Side-chain preferences of a nanobody directed against HypA

The surface covered by the nanobody lay where a helix of the hydrogenase maturation factor HypA ran beside a set of strands. It offered exposed strand backbone, a hydrophobic patch and several acidic side chains. The structures and all effects on binding described here came from a structure prediction model, and are plausible estimates rather than measurements.

The target sequence was: MHEIGLVDDIISKIRSELISLNGSGVKAVNICIGELEHVTPEHFEFHFRERAKGTKAEKSELKFKKVKARFRCKNCNHEFSISEGSIGCPDCGSKTSDIISGSGVYVESIEIY

The starting nanobody sequence was: EVQLVESGGGLVKPGGSLRLSCAASGRVSFRNFAAWFRQAPGKEREFVSAINWDGSTKYADSVKGRFTISRDNAKNSLYLQMNSLRAEDTAVYYCAASNKVFLGFAFTGDFYWGQGTLVTVSS

Predicted complex (target, then binder):
């Protein structure tokens, strides 16, 4: 997952929402970063500031929340964290699981003027 | 002072219907985001339905097709029409609001909450 592509997609969505809302500017952007993503708030914000220049989101406050990774074992349906499942399901040892949460970087909400 | 006040709860037989209302006052409105949650005895509060700024709606799987969320921005009121009620729908129902603009329904929000209205579905 490329940080620059993520930033561009997010800025495009914010701009389209501002048009729909007839908003004058963005006060804050609430961003969720999944634990499985190799994206830091600092790197995201650096790219965001560069790409947001000249837009109504340029001076917005960026607020970040980390979303914990959760998995569900395909064999026994036990739910576990990344640390609990380092070598497989903690209950049955299966190495096959579904990702329940903790993937992706996305905007949860914005605060407008 | 922020206030959300639910009404319309009561006792109803399985298969029956109720319409819940929630009135907002102060700086709170249902314009940007509004939702219903419920909490059965001994359980965690769970999502029921939401309506977003653009009018799009979401429902928990357990109520889809039976419950309808709506709002009246002029009256600053939120509604939940509950049809085909079942015993498992018994709970205290809470309305919720936020002034944030959510870009989807994946929210973990700090909401303004009402005090709740009890719905009992029993023979």
């Amino acid at each position: 997952m490329h940080e620059i592509g993520l930033v561009d997609d997010i800025i495009s969505k914010i701009r389209s929402e501002l048009i729909s809302l007839n908003g004058s500017g963005v006060k804050a952007v609430n961003i969720c970063i999944g634990e499985l993503e190799h994206v830091t708030p600092e790197h995201f914000e650096f790219h965001f500031r560069e790409r947001a220049k000249g837009t109504k989101a340029e001076k917005s406050e960026l607020k970040f929340k980390k979303v914990k990774a959760r998995f569900r074992c395909k064999n026994c349906n036990h739910e576990f964290s990344i640390s609990e499942g380092s070598i497989g399901c903690p209950d049955c040892g299966s190495k096959t699981s579904d990702i329940i949460s903790g993937s992706g970087v996305y905007v949860e909400s914005i605060e407008i003027y | 002072e922020v206030q959300l006040v639910e009404s319309g709860g009561g006792l109803v037989k399985p298969g029956g219907s109720l319409r819940l209302s929630c009135a907002a006052s102060g700086r709170v409105s249902f314009r940007n985001f509004a939702a219903w949650f419920r909490q059965a005895p001994g359980k965690e509060r769970e999502f029921v339905s939401a309506i977003n700024w653009d009018g799009s709606t979401k429902y928990a799987d357990s109520v889809k097709g039976r419950f309808t969320i709506s709002r009246d921005n002029a009256k600053n009121s939120l509604y939940l029409q509950m049809n085909s009620l079942r015993a498992e729908d018994t709970a205290v129902y809470y309305c919720a609001a936020s002034n944030k603009v959510f870009l989807g329904f994946a929210f973990t929000g700090d909401f303004y909450w009402g005090q709740g209205t009890l719905v009992t579905v029993s023979s």

Residues were numbered sequentially along each chain, without an antibody numbering scheme. At the start, binder V101 and L103 in the CDR3 loop formed backbone hydrogen bonds with target I110 and E108, respectively, while binder W53 in CDR2 rested on the helix. Each variant was made from the best design so far and compared with it.

The first variant carried K100V, replacing a CDR3 lysine that lay against target S109. The calculation disfavored it, and the starting design was kept. No reliable pose emerged, but a short, branched side chain may have been a poor substitute for a flexible, charged one beside this polar strand.

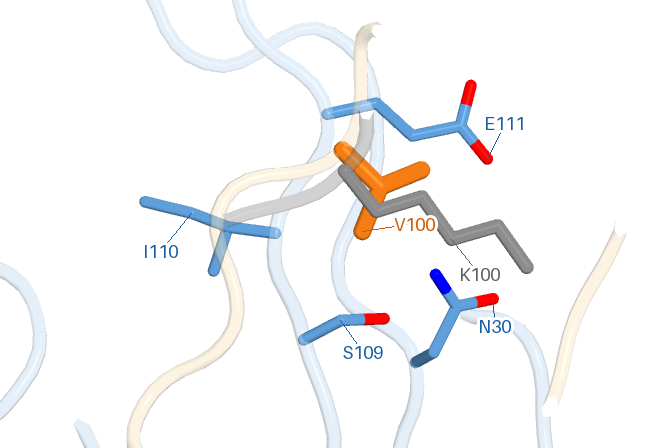
K100V is shown with target N30, S109, I110 and E111, with the old side chain in gray, the new one in orange and target residues in blue. Dashes in these pictures mark polar contacts in a single prediction; the text goes by what most predictions agree on, which may be fewer bonds.

V101M, F102H and F107H were introduced together in CDR3. The valine had contacted target L21 and I110, F102 had covered target E108 and S109, and F107 had only grazed E108. This variant was also disfavored and could not be placed with confidence. Methionine may have been too long for the valine's site, although either histidine could have contributed.

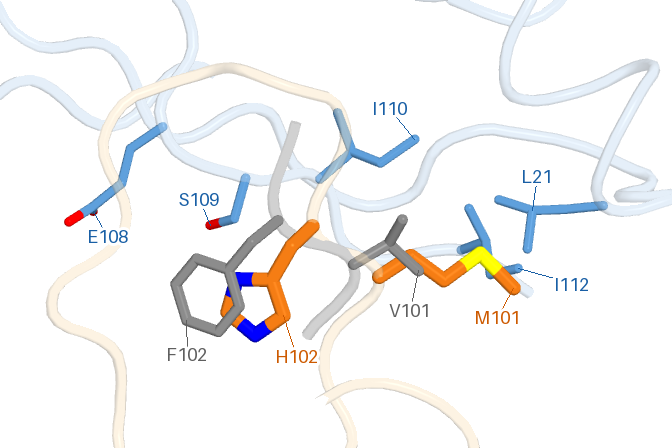
V101M and F102H are laid onto the earlier design's pose beside target L21, E108, S109 and I110.

The next variant paired W53S, at the tryptophan lying across target E17, S20 and L21, with F102Y, at the ring over target E108 and S109. It was favored by the calculation and became the best design so far. The serine hydrogen-bonded to E17 and still touched L21, while the tyrosine kept the phenylalanine's contacts. Binder T108 gained packing against target K65, although binder D54 came close to the like charge of E17. The new hydrogen bond or the more polar ring may have helped, but their effects could not be separated.

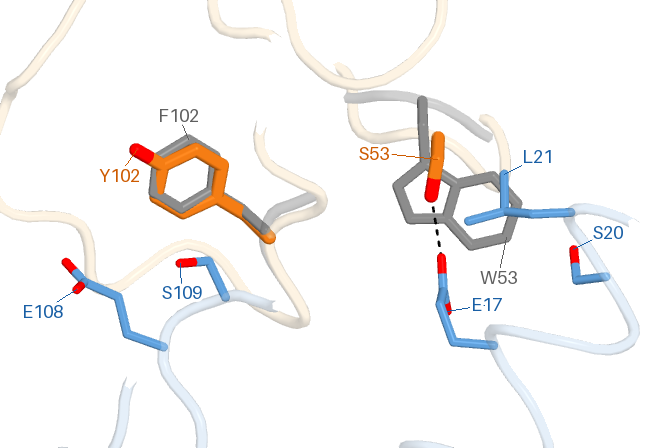
W53S and F102Y are shown with target E17, S20, L21, E108 and S109.

A106R lengthened a CDR3 alanine that rested against target Y106. The calculation strongly favored this substitution, and it was carried forward. The arginine kept the tyrosine contact and added a hydrogen bond to the backbone of target S103, in a loop. Its reach and its hydrogen-bond donors, both lacking in alanine, probably accounted for the gain.

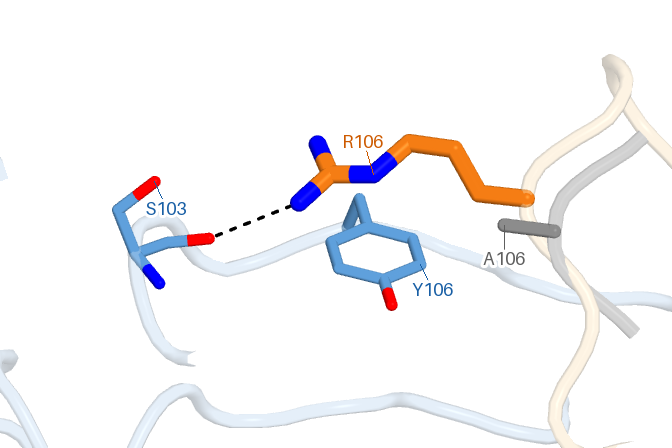
A106R is shown with target S103 and Y106.

K100G, R106E and T108G altered three polar CDR3 residues. The lysine now touched target S109 and E111, the arginine engaged target S103 and Y106, and the threonine hydrogen-bonded to target K65 and E108. The combination was strongly disfavored and gave no dependable pose. The glycines removed side chains and probably loosened the loop, while glutamate could not donate the arginine's hydrogen bond.

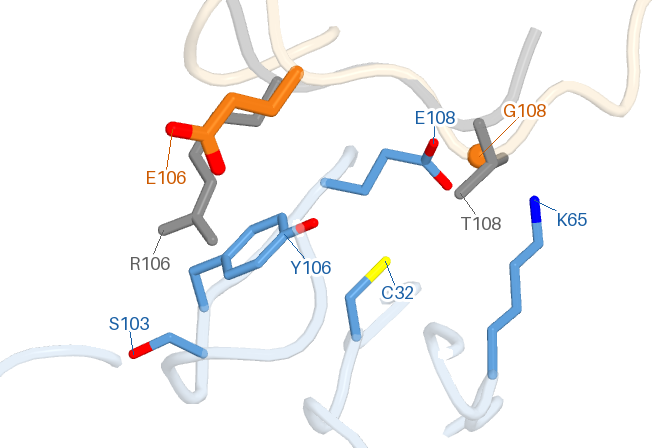
T108G and R106E are shown with target K65, S103, Y106 and E108.

V101I, Y102N and L103K changed consecutive binder residues along the target strand. The valine had contacted target E17, L21, I110 and I112, the tyrosine E108 and S109, and the leucine E17 and V107. The calculation strongly disfavored the variant and left its position uncertain. Placing a charge in the leucine's partly hydrophobic site was one possible cause, alongside the lost ring and the added bulk at binder position 101.

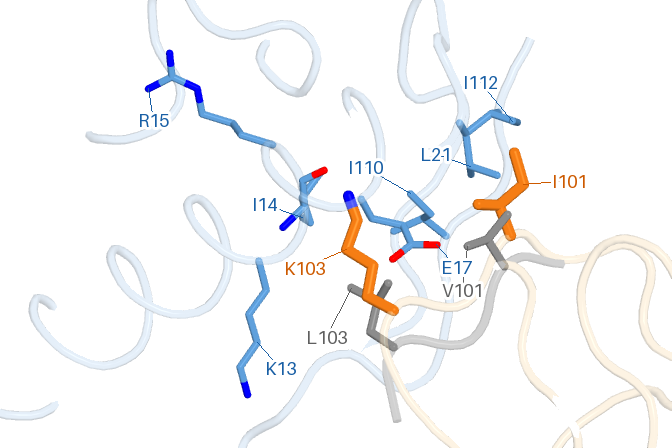
V101I and L103K are laid onto the earlier design's pose near target K13, E17, L21, I110 and I112.

N32Y in CDR1 was combined with N52R and S53W in CDR2. Neither asparagine had made a persistent contact, whereas the serine had hydrogen-bonded to target E17. This variant was favored, and all three substitutions entered the best design so far. Binder Y32 packed against target I112, and R52 formed a salt bridge with E17. The restored tryptophan hydrogen-bonded to E17 while covering it, S20 and L21. Binder L103 also gained contacts with target S109 and I110, although binder T108 lost its packing on target E108. Broader coverage and a complementary charge plausibly explained the gain. Since both removing and restoring the tryptophan had been favored in company, its own contribution remained unresolved.

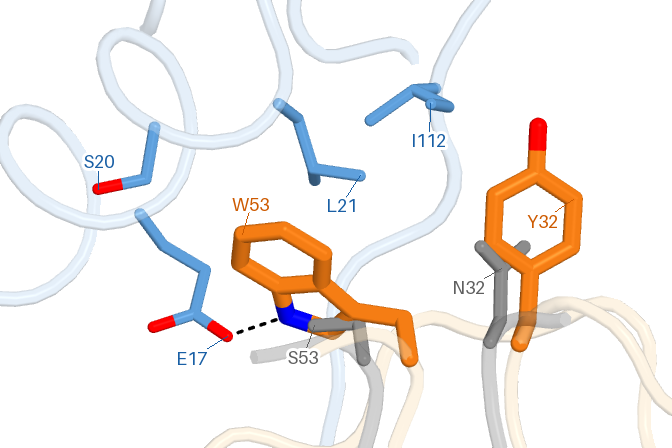
S53W and N32Y are shown with target E17, S20, L21 and I112.

W53M and V101W exchanged the ring on the target helix and the valine lodged among target E17, L21, I110 and I112. The pair was strongly disfavored, and no credible complex was obtained. Tryptophan was probably too large for the space between helix and strand, and methionine could not be expected to replace the hydrogen bond to E17.

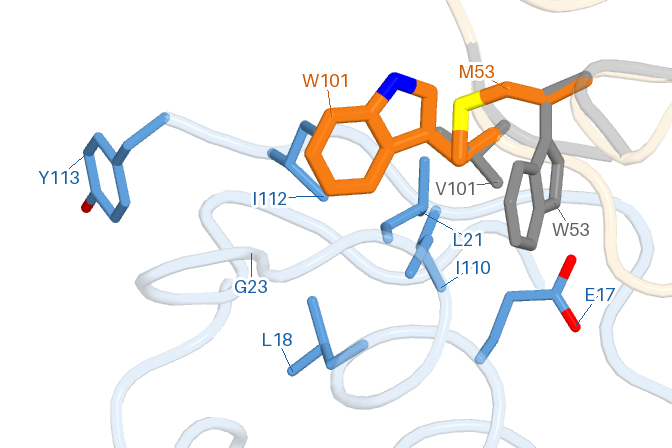
V101W and W53M are laid onto the earlier design's pose with target E17, L21, I110 and I112.

V101T changed only that valine, whose neighbors included target L21, I110 and I112. The calculation strongly disfavored it and found no reliable pose. Threonine has nearly the shape of valine but carries a hydroxyl in place of a methyl group, so the result suggested that this site needed a nonpolar side chain as well as a compact one.

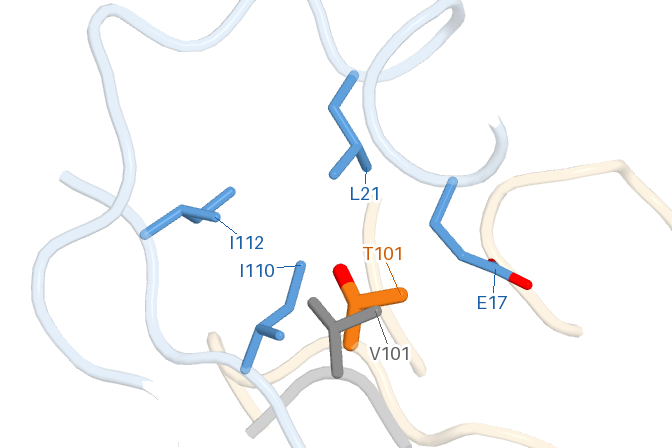
V101T is shown with target E17, L21, I110 and I112.

Another variant combined L103F, F107D and T108I. The leucine had touched target K13, E17, V107, S109 and I110, the phenylalanine had brushed target E108, and the threonine had hydrogen-bonded to target K65 and E108. The variant was disfavored. Binder F103 kept the leucine's contacts and added target I14, D107 hydrogen-bonded to target Y106, and Y32 reached target L21. However, binder I108 made no lasting contact, and K100 lost touch with target E111. The loss of the threonine's hydrogen bonds may have outweighed the additions.

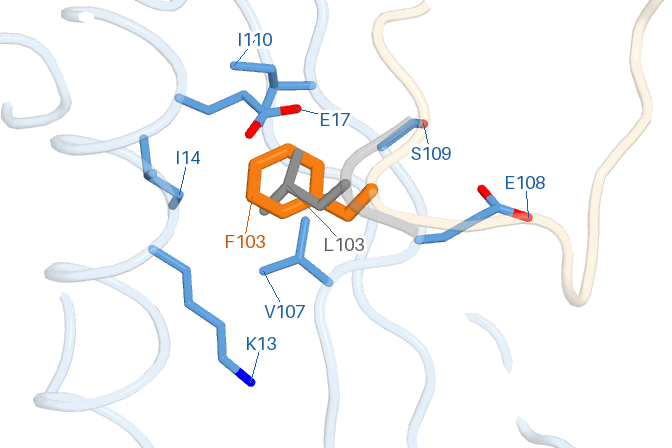
L103F is shown with target K13, I14, E17, V107, S109 and I110.

V101I and F107P were tried together, at the valine in the hydrophobic patch and the phenylalanine at the edge of target E108. The calculation strongly disfavored them. The isoleucine retained target L21, I110 and I112 and the backbone hydrogen bond, but no longer touched E17. The proline still only skimmed E108, while the adjacent binder R106 lost its bond to target S103. Proline may have distorted the loop, or the extra methyl group may have shifted its seating.

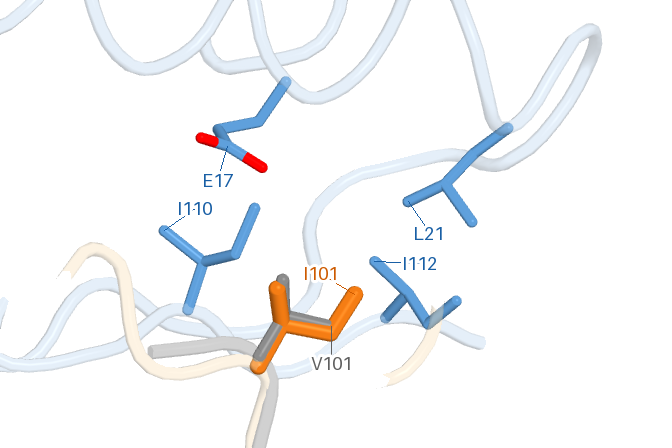
V101I is shown with target E17, L21, I110 and I112.

V101H and L103H replaced the two aliphatic residues that bridged the target helix and strand and paired with the backbone of I110 and E108. This variant was strongly disfavored, with no trustworthy placement on the target. Flat, polar imidazole rings were presumably ill suited to sites lined by target L21, V107 and I110.

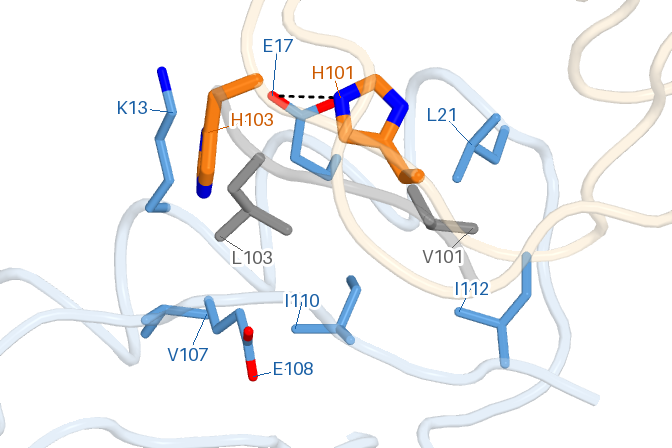
L103H and V101H are shown with target K13, E17, L21, V107 and I110.

K100Q and Y102L altered the lysine against target S109 and E111 and the tyrosine against target E108 and S109. The calculation strongly disfavored the pair. The glutamine preserved the lysine's packing and added hydrogen bonds to target N30 and S109, and binder T108 gained a backbone hydrogen bond to target K65. The leucine, however, touched only S109, and binder R106 lost its bond to target S103. The new bonds apparently did not make up for these losses and the removal of a positive charge.

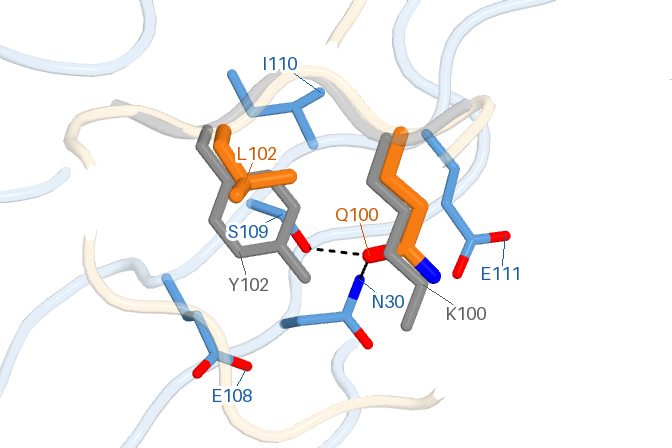
K100Q and Y102L are shown with target N30, E108, S109 and E111.

W53T, L103N and T108Y spanned the interface, changing the tryptophan on the target helix, the leucine between helix and strand, and the threonine bonded to target K65 and E108. They were strongly disfavored, and the pose was undetermined. Two large nonpolar side chains had become smaller polar ones while a compact one had become bulky, and any of these changes could have been responsible.

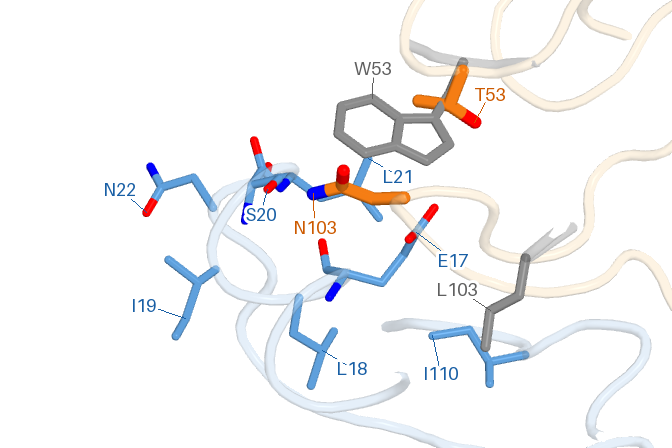
L103N and W53T are laid onto the earlier design's pose near target E17, S20, L21 and I110.

W53I and Y102L put aliphatic side chains in place of the rings covering target E17, S20 and L21 and target E108 and S109, respectively. The variant was strongly disfavored by the calculation. The isoleucine reached only L21 and the leucine only S109. Binder R106 also lost its bond to target S103, and binder T108 separated from target K65. Reduced coverage was a likely cause. Both variants containing Y102L lost the S103 bond, hinting that the ring helped position CDR3, although that substitution was never tested alone.

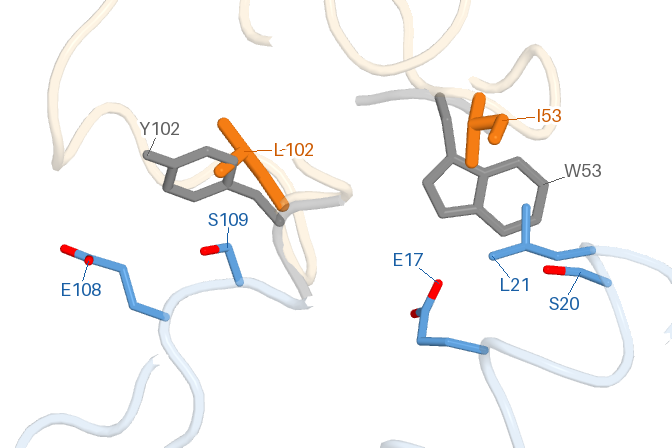
W53I and Y102L are shown with target E17, S20, L21, E108 and S109.

K100L changed only the lysine lying against target S109 and E111. The calculation strongly disfavored it. Leucine touched the same two residues, so the contacts did not explain the result. A role for the positive charge near E111 was a reasonable inference, consistent with the disfavored variants carrying valine, glycine or glutamine here.

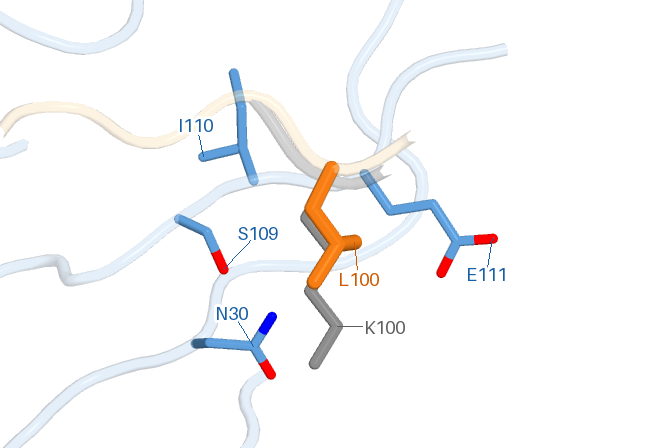
K100L is shown with target N30, S109, I110 and E111.

W53S, V101W and F107N changed the tryptophan on the target helix, the valine in the hydrophobic patch and the phenylalanine bordering target E108. This combination was strongly disfavored and yielded no convincing pose. Serine at binder position 53 had appeared in a favored variant, albeit with different neighbors, so crowding by W101 seemed the likelier explanation.

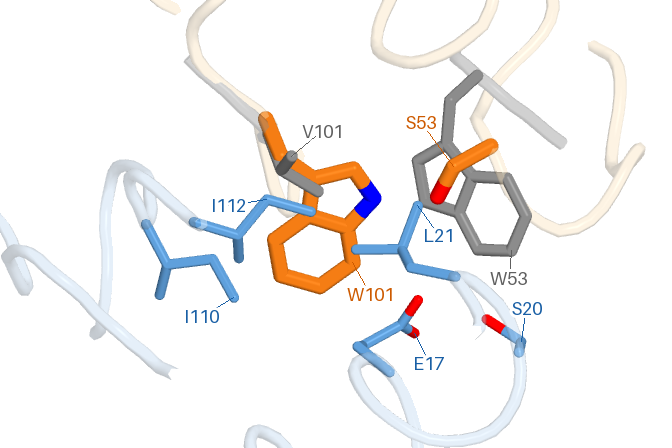
V101W and W53S are shown with target E17, S20, L21, I110 and I112.

The best design overall carried N32Y, N52R, F102Y and A106R, with binder position 53 returned to tryptophan. It was strongly favored over the start, and its interface was predicted with confidence. Its sequence was: EVQLVESGGGLVKPGGSLRLSCAASGRVSFRYFAAWFRQAPGKEREFVSAIRWDGSTKYADSVKGRFTISRDNAKNSLYLQMNSLRAEDTAVYYCAASNKVYLGFRFTGDFYWGQGTLVTVSS

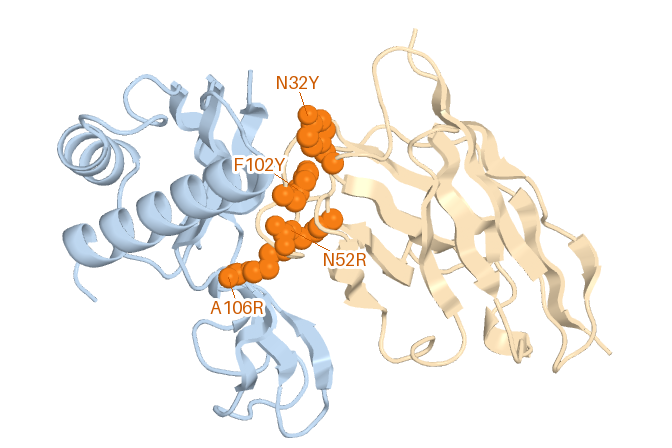
The final complex is shown with the target in pale blue, the binder in pale orange and the side chains that differ from the start as orange spheres.

Taken together, the predictions favored a CDR3 that paired with the backbone of target E108 and I110 and set nonpolar side chains between strand and helix. Valine at binder position 101 and leucine at 103 filled this role, and every variant with a larger or more polar residue at 101 was disfavored. Around this core, the preferred binder had lysine at 100 near target E111, an aromatic ring at 102 over target E108 and S109, and threonine at 108 bonding to target K65 and E108. Arginine at 106, reaching the backbone of target S103, gave the only predicted gain traceable to a single substitution.

Outside CDR3, the predictions favored, as a group, binder Y32 against target I112, R52 opposite target E17 and W53 across the helix. They argued against removing the charge at binder position 100 or adding polarity at 101 and, less directly, against polar residues at 103, loss of the ring at 102, and glycine or proline substitutions in CDR3. Additional contacts did not improve predicted binding when they came at the expense of these features.